The target is a DUF4177 domain-containing protein from a Flavobacteriales bacterium, possibly a single domain of it. The binder is a 116-residue nanobody.

Target sequence: MGLGLGAITLLALRPSPQAATYQWKQFSTIESVVPAGLGRSRVITSGPDGQAIEKEMKNFYSIAGINFTNVALNDRTIVETITAYTADGWELFTVTTGVNSPAEDKGGTGIFITRYLFRKAV

Starting design: EVKLVESGGGLVQPGGSLRLSCAASGSISSFLEMGWYRQTPGKQRDLVADILNTGVAFYGDSVKGRFTISRDNTKNTVYLQMNSLKPEDTAVYYCYGEGSNRVYYWGQGTQVTVSS

Modelled complex:
Amino acid sequence: MGLGLGAITLLALRPSPQAATYQWKQFSTIESVVPAGLGRSRVITSGPDGQAIEKEMKNFYSIAGINFTNVALNDRTIVETITAYTADGWELFTVTTGVNSPAEDKGGTGIFITRYLFRKAV
Amino acid sequence: EVKLVESGGGLVQPGGSLRLSCAASGSISSFLEMGWYRQTPGKQRDLVADILNTGVAFYGDSVKGRFTISRDNTKNTVYLQMNSLKPEDTAVYYCYGEGSNRVYYWGQGTQVTVSS
């Protein structure tokens, strides 16, 4: 019984999916909803050697309340980052949002994490 | 095959200015982003500035308002204008660039010394 040959033949006859193999890349935004401009909003990427790079974004609130100019500037930063990635051949695959809420007794305080996941066929 | 070469470091008095340059040598089509880290002995590496191929720039908190990053995509060169230098800016400054397929390139570093 050619069990060894049969095993090799069976492996050869079970083709892997021939879909493209992908490289993956991500950036994240952390956006805090803290009044009076006290938030620490950031774009986070994985830089050289895997060390996180924290890049400043604008906070949505100022002392005068919601700062719509800052909202628009953050939107532009996000669009420009997506544009930079797609210009380098990355395709936006999915966007996910989660919440980190560290203060249970502080209503209206939260930190949103949005992850922008990209892929590139190899 | 590709090397990043820094220049422009040196000794300067507090309050002074320096301009760093980092040019890619070798064959490469583009960088997604380029930037600068700095490191002092015994400390973790600090992000100084980062710039995307679109021209969007980011700065570390300690240098914001004093340093300006720019790039020339046709020369694959990044620049760091450092104004109002402080002794705390003393470090080795490393250029980096991310090319296609998440390949990272580093320079050898250039020393910046701010001494009163």

All structures and binding effects here are model predictions, and experiments might show otherwise. Numbering is sequential along each chain, not an antibody scheme.

The starting design sits across a target helix and the neighboring strands. Binder Leu32 in CDR1 and Leu52 to Val56 in CDR2 cover the helix around target Ala84. Binder Tyr37, Tyr96, Tyr104 and Trp106 gather around target Pro48, while binder Arg102 in CDR3 reaches target Trp24, Lys25 and Trp90. Salt bridges include those from binder Glu33 and Asp50 to target Lys55.

Each candidate mutates the binder and is compared with the reference, the best design up to that point.

## Candidate 1: Asn53Leu

In CDR2, Asn53 rests on target Ala84 and hydrogen-bonds to its backbone. Replacing it with leucine is predicted to be beneficial, and this becomes the reference. Leu53 packs a turn further along the helix, on target Ala87 and Asp88, and binder Ser30 gains a hydrogen bond to that aspartate. The new contacts probably outweigh the lost bond.

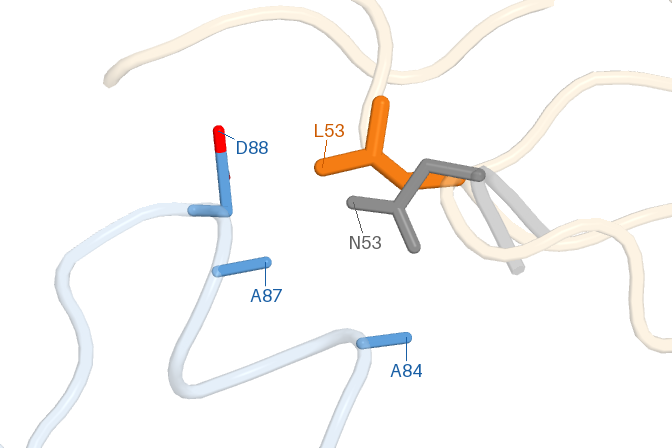
Asn53Leu beside target Ala84, Ala87 and Asp88, with the old side chain gray, the new one orange and target residues blue. The close-ups each come from a single predicted structure, whose polar contacts are dashed; the text counts only contacts that most of the models share.

## Candidate 2: Phe58Gln and Arg102Gly

Phe58 in CDR2 packs against target Val43, Lys55 and Thr77. Arg102 bonds to the backbone of target Trp24 and lies on Trp90. Computed binding goes down sharply, so the reference stays. Gln58 finds backbone hydrogen bonds at target Glu54 and Glu56, but Gly102 holds no steady contact. Removing two large side chains likely costs more than these bonds return, though their shares cannot be separated.

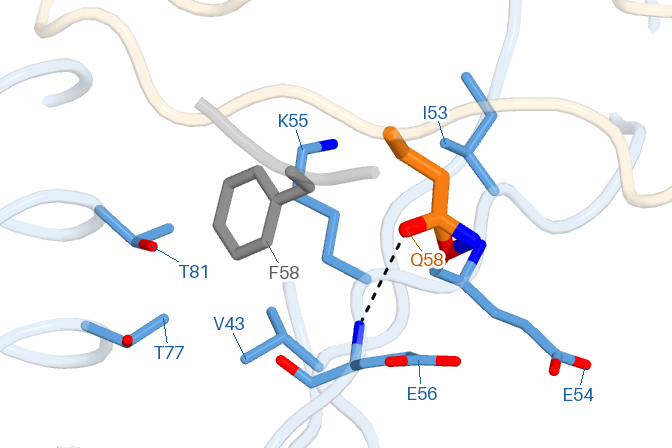
Phe58Gln with target Val43, Ile53, Glu54, Lys55, Glu56 and Thr77.

## Candidate 3: Tyr104Thr

Tyr104 in CDR3 lies along target Ser46, Gly47 and Pro48 and bonds to the Ser46 backbone. The mutation is computed to be highly unfavorable and is dropped. The model can no longer place the binder reliably. An aromatic ring makes a broad, flat partner for glycine and proline, and threonine is probably too short to cover them.

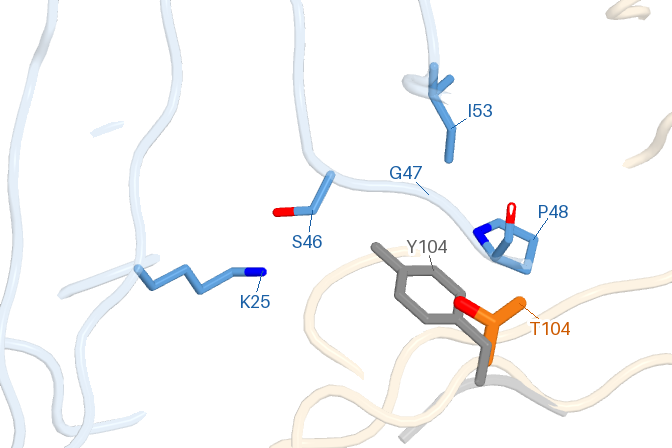
Tyr104Thr, laid onto the reference pose, near target Ser46, Gly47 and Pro48.

## Candidate 4: Tyr96Val and Arg102Leu

Both positions are in CDR3: Tyr96 now contacts target Ile53, and Arg102 engages target Trp24 and Trp90. This candidate comes out far behind in the prediction and is set aside. Val96 only grazes target Pro48. Leu102 packs on target Lys25 and Trp90 but has no side-chain donor for the Trp24 backbone. The binder's salt bridges to target Lys55 also disappear, so the loss may have several sources.

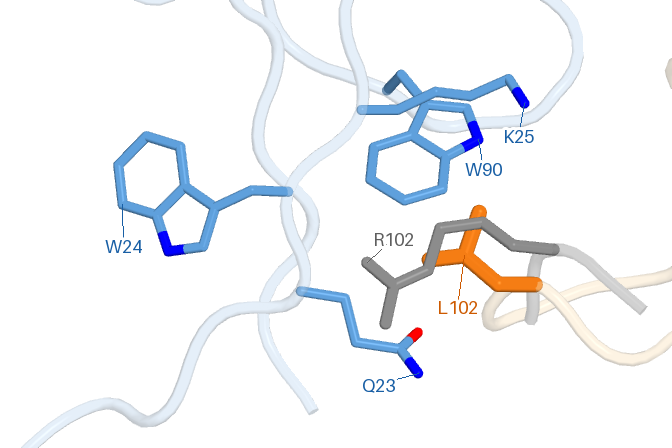
Arg102Leu with target Gln23, Trp24, Lys25 and Trp90.

## Candidate 5: Leu32Arg, Asp50Glu and Arg102Tyr

Leu32 nestles among target Lys25, Ala84, Tyr85 and Asp88. Asp50 in CDR2 pairs with target Lys55, and Arg102 holds target Trp24 and Trp90. Together the mutations are predicted to impair binding severely, and none is kept. No dependable pose emerges, so contacts cannot identify the cause. One possibility is that a long, charged arginine fits poorly where leucine sat.

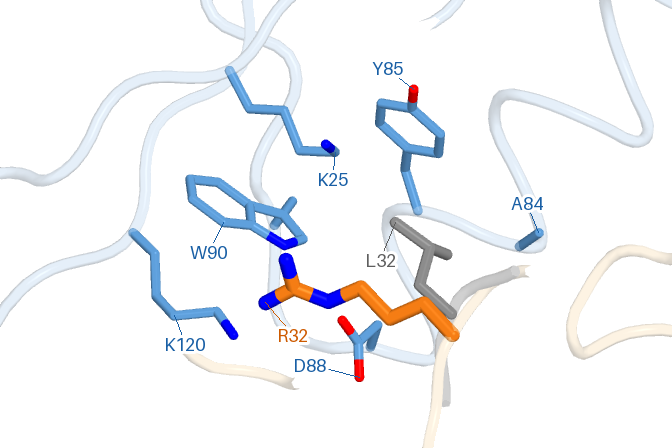
Leu32Arg, laid onto the reference pose, among target Lys25, Ala84, Tyr85 and Asp88.

## Candidate 6: Val56Asn

Val56 in CDR2 leans on Glu80 of the target helix. Asparagine here is predicted to be deleterious, leaving the reference unchanged. Asn56 still touches target Glu80, while binder Tyr104 loses its packing on target Ser46. The contacts explain little, but a polar amide may be shielded from water here without gaining a hydrogen bond.

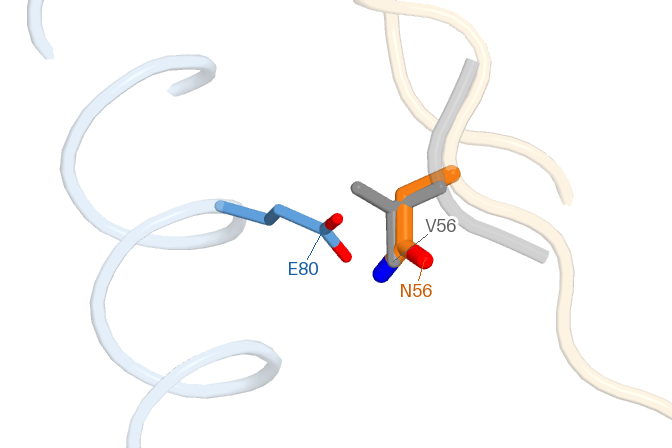
Val56Asn next to target Glu80.

## Candidate 7: Leu52Glu

Leu52 in CDR2 covers target Thr81 and Ala84 on the helix face. Computed binding falls steeply, and the mutation is discarded. The binder has no reliable placement. The likely reason is the cost of burying a carboxylate against a largely nonpolar patch, with target Glu80 nearby.

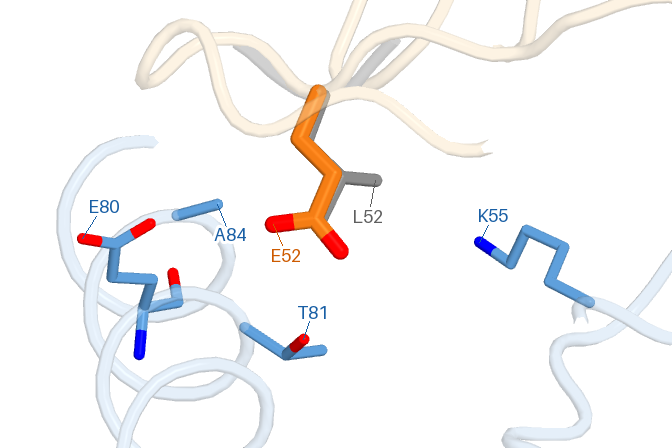
Leu52Glu, laid onto the reference pose, with target Lys55, Glu80, Thr81 and Ala84.

## Candidate 8: Val56Leu and Gly99Asn

Val56 touches target Glu80, while Gly99 in CDR3 has no lasting target contact. The pair comes out far ahead in the prediction and forms the new reference. Leu56 keeps the Glu80 contact, and Asn99 just brushes target Asp88. Next door, binder Ser100 gains hydrogen bonds to target Asp88 and Lys120, and binder Arg102 packs on target Lys25. Replacing a flexible glycine may settle CDR3, and leucine may fill its site better, but neither mutation is tested alone.

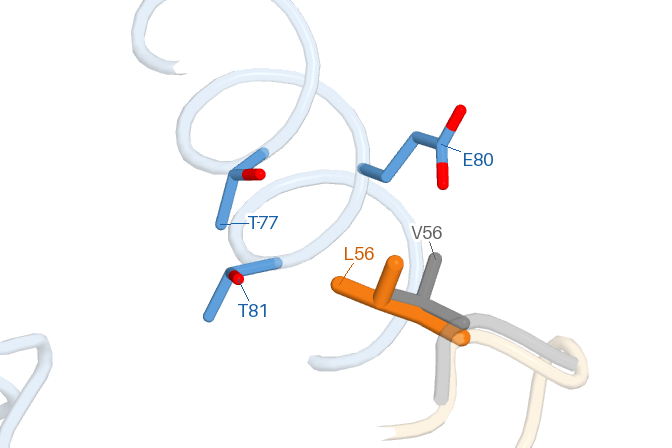
Val56Leu beside target Thr77, Glu80 and Thr81.

## Candidate 9: Ser29Thr, Glu33Arg and Leu53Asn

In CDR1, Ser29 makes no steady contact, while Glu33 bonds to target Thr45 and forms a salt bridge with Lys55. Leu53 rests on target Ala87 and Asp88. The combination is predicted to improve binding, and all three mutations pass into the reference.

Thr29 stays clear of the target, and Asn53 recovers its bond to the target Ala84 backbone. Arg33 keeps the Thr45 bond and reaches the target Ser46 backbone, while binder Tyr37 gains contacts with target Pro48 and Gln51. Neither binder position 33 nor Asp50 now pairs with target Lys55, so those salt bridges appear dispensable. Arginine's reach is a plausible source of the gain, though it is not isolated.

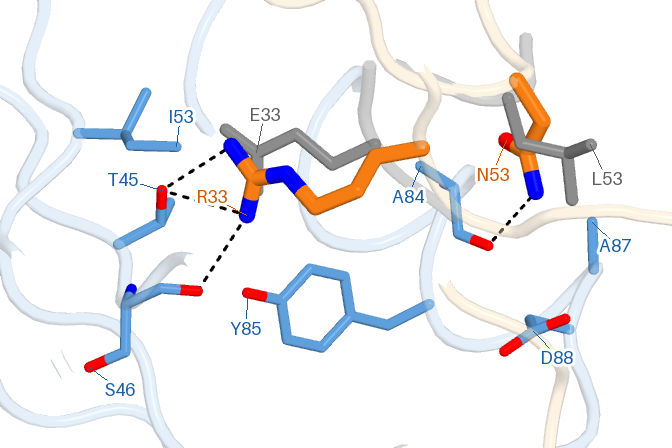
Glu33Arg and Leu53Asn with target Thr45, Ser46, Ala84, Ala87 and Asp88.

## Candidate 10: Leu32Asn

Leu32 now sits against target Ala84, Tyr85 and Asp88. The change is computed to be unfavorable and is not carried forward. Asn32 only skims target Lys25, Asp88 and Trp90, and binder Asn53 loses its backbone bond to target Ala84. CDR3 trades some contacts for others. Leucine's nonpolar bulk probably helps seat the binder on the helix.

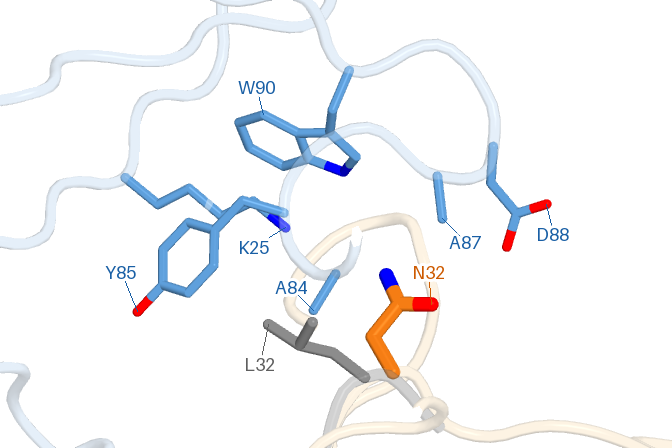
Leu32Asn among target Lys25, Ala84, Tyr85, Asp88 and Trp90.

## Candidate 11: Ser30Arg, Arg33Glu and Arg102Gly

Ser30 in CDR1 lightly touches target Asp88, and Arg33 bonds to target Thr45 and Ser46. Arg102 bonds to target Gln23 and Trp24 and packs on Lys25 and Trp90. The set is predicted to be strongly deleterious, so the reference holds. Neither Arg30 nor Gly102 keeps a steady contact. The salt bridges from binder Glu33 and Asp50 to target Lys55 return, but apparently cannot offset the losses, which include binder Tyr37's grip on target Pro48 and Gln51.

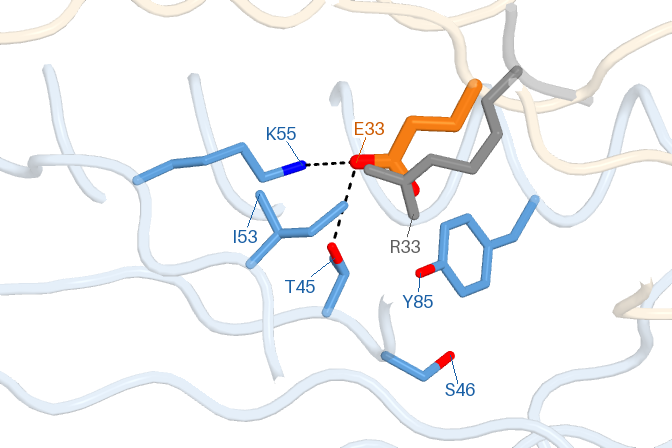
Arg33Glu with target Thr45, Ser46, Ile53 and Lys55.

## Candidate 12: Leu32Ile and Leu56Tyr

Leu32 contacts target Ala84, Tyr85 and Asp88, and Leu56 now lies between target Lys55 and Thr77. Computed binding drops heavily, and both mutations are rejected. The model finds no trustworthy pose. Tyrosine may be too bulky for its site, or isoleucine's branching near the backbone may spoil the fit at position 32.

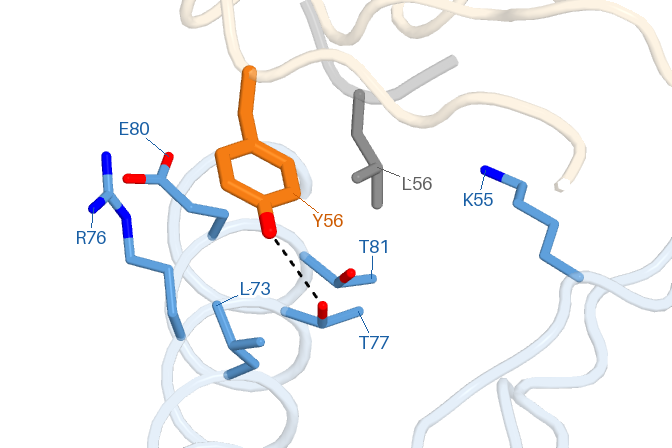
Leu56Tyr near target Lys55, Arg76, Thr77 and Glu80.

## Candidate 13: Ser30Arg

Ser30, a glancing neighbor of target Asp88, is now mutated alone. The effect is predicted to be neutral, and the reference keeps serine. Arg30 forms no stable contact despite the nearby negative charge. This suggests that candidate 11's loss comes from Arg33Glu, Arg102Gly or both.

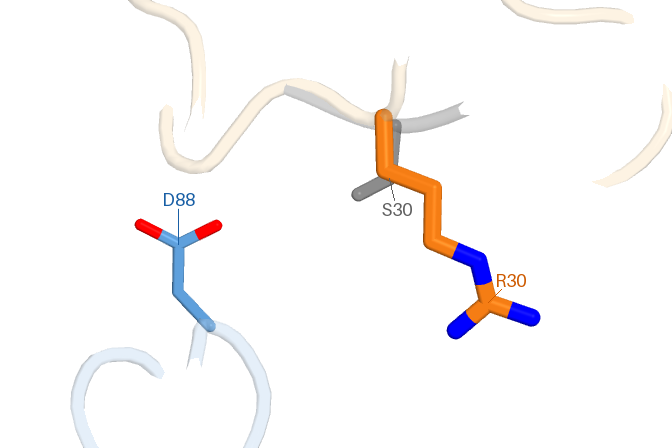
Ser30Arg near target Asp88.

## Candidate 14: Asn53Ser

Asn53 packs on target Ala84 and bonds to its backbone. With serine, computed binding stays about level, and the reference is retained. Ser53 hardly reaches Ala84, while binder Thr54 gains packing on target Glu80. Leucine, asparagine and serine have each been accommodated here, so the backbone bond seems optional.

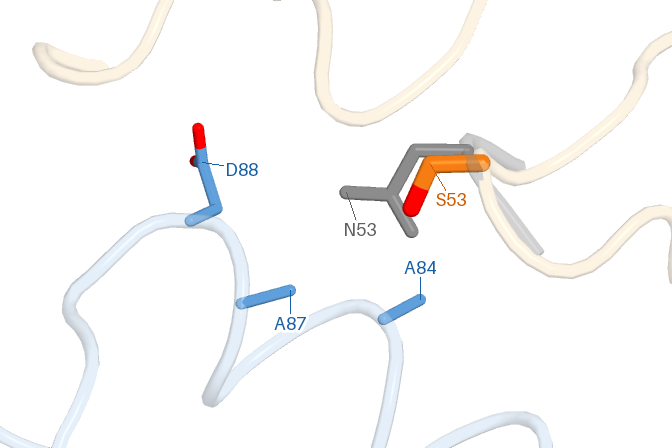
Asn53Ser beside target Ala84, Ala87 and Asp88.

## Candidate 15: Ser30Ala and Ala57Tyr

Ser30 brushes target Asp88, and Ala57 in CDR2 bonds through its backbone to target Lys55. The candidate comes out roughly even in the prediction and is not adopted. Both contacts persist. A bond made by the backbone needs no particular side chain, which probably explains why tyrosine makes so little difference.

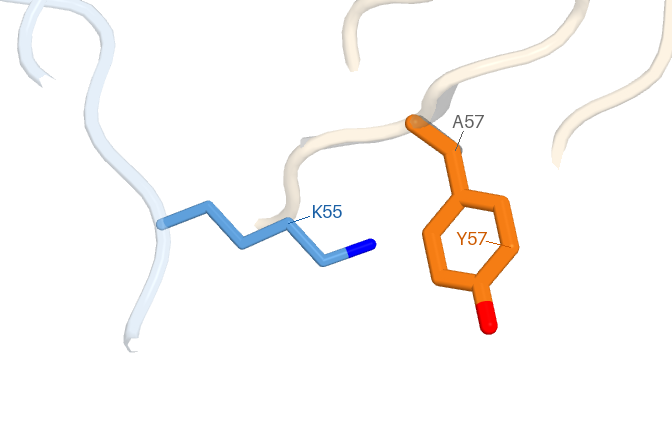
Ala57Tyr next to target Lys55.

## Candidate 16: Leu32Arg, Asn101Ser and Arg102Thr

Leu32 packs on target Ala84, Tyr85 and Asp88. In CDR3, Asn101 bonds to target Gln23, and Arg102 spans target Gln23, Trp24, Lys25 and Trp90. The result is computed to be very unfavorable, and the reference stands. Arg32 gains a salt bridge to target Asp88 and touches Ala87, but leaves Ala84 and Tyr85. Ser101 keeps a bond to Gln23, while Thr102 scarcely meets Trp90. The new charge pair likely cannot repay what is lost at positions 32 and 102.

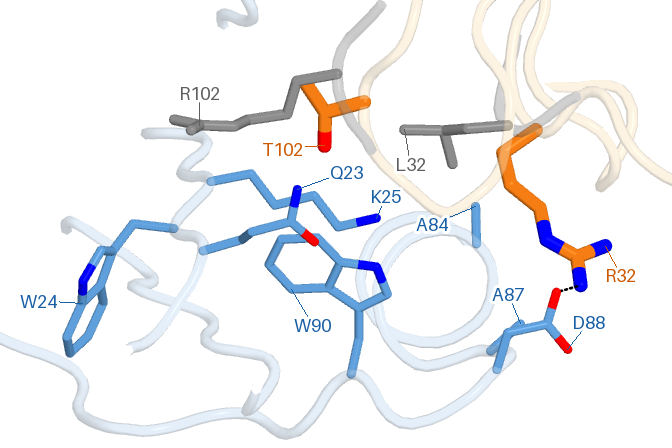
Leu32Arg and Arg102Thr with target Gln23, Trp24, Lys25, Ala84, Asp88 and Trp90.

## The resulting design and what the target wants

Candidate 9 is the best design overall. It differs from the start by Ser29Thr, Glu33Arg, Val56Leu and Gly99Asn, with position 53 back at asparagine. Its interface is modelled with confidence, and its predicted binding is far better than the starting design's.

Final design: EVKLVESGGGLVQPGGSLRLSCAASGSITSFLRMGWYRQTPGKQRDLVADILNTGLAFYGDSVKGRFTISRDNTKNTVYLQMNSLKPEDTAVYYCYGENSNRVYYWGQGTQVTVSS

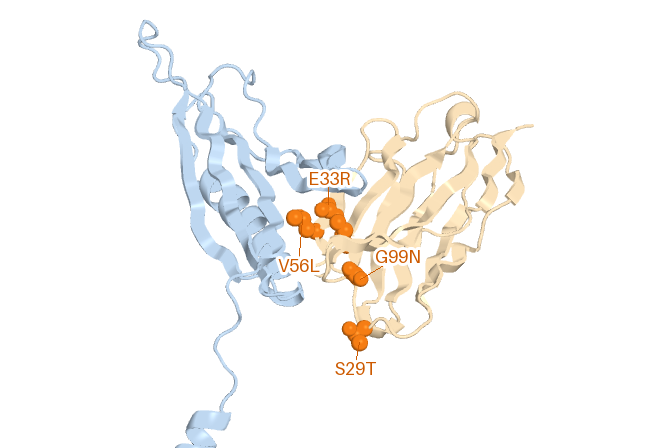
The whole final complex, with the target pale blue, the binder pale orange and side chains that differ from the start as orange spheres.

On the target helix around Thr81, Ala84 and Tyr85, the predictions favor leucine at binder positions 32 and 52, with a medium-sized nonpolar residue at 56 alongside. At target Gly47 and Pro48 they favor aromatic cover, most clearly from binder Tyr104, supported by Tyr37, Tyr96 and Trp106.

They also appear to favor long hydrogen-bond donors: binder Arg33 toward target Thr45 and Ser46, and binder Arg102 toward target Gln23, Trp24 and Trp90. Every candidate replacing Arg102 falls far behind, though always with other mutations present. Binder Phe58 and the Leu56 and Asn99 pair are worth keeping, also on evidence from combined mutations. Binder positions 30, 53 and 57 look tolerant.

The predictions argue against polar replacements at binder positions 32, 52 and 56, against shrinking Tyr104, and against giving up close packing for a salt bridge to target Lys55 or Asp88.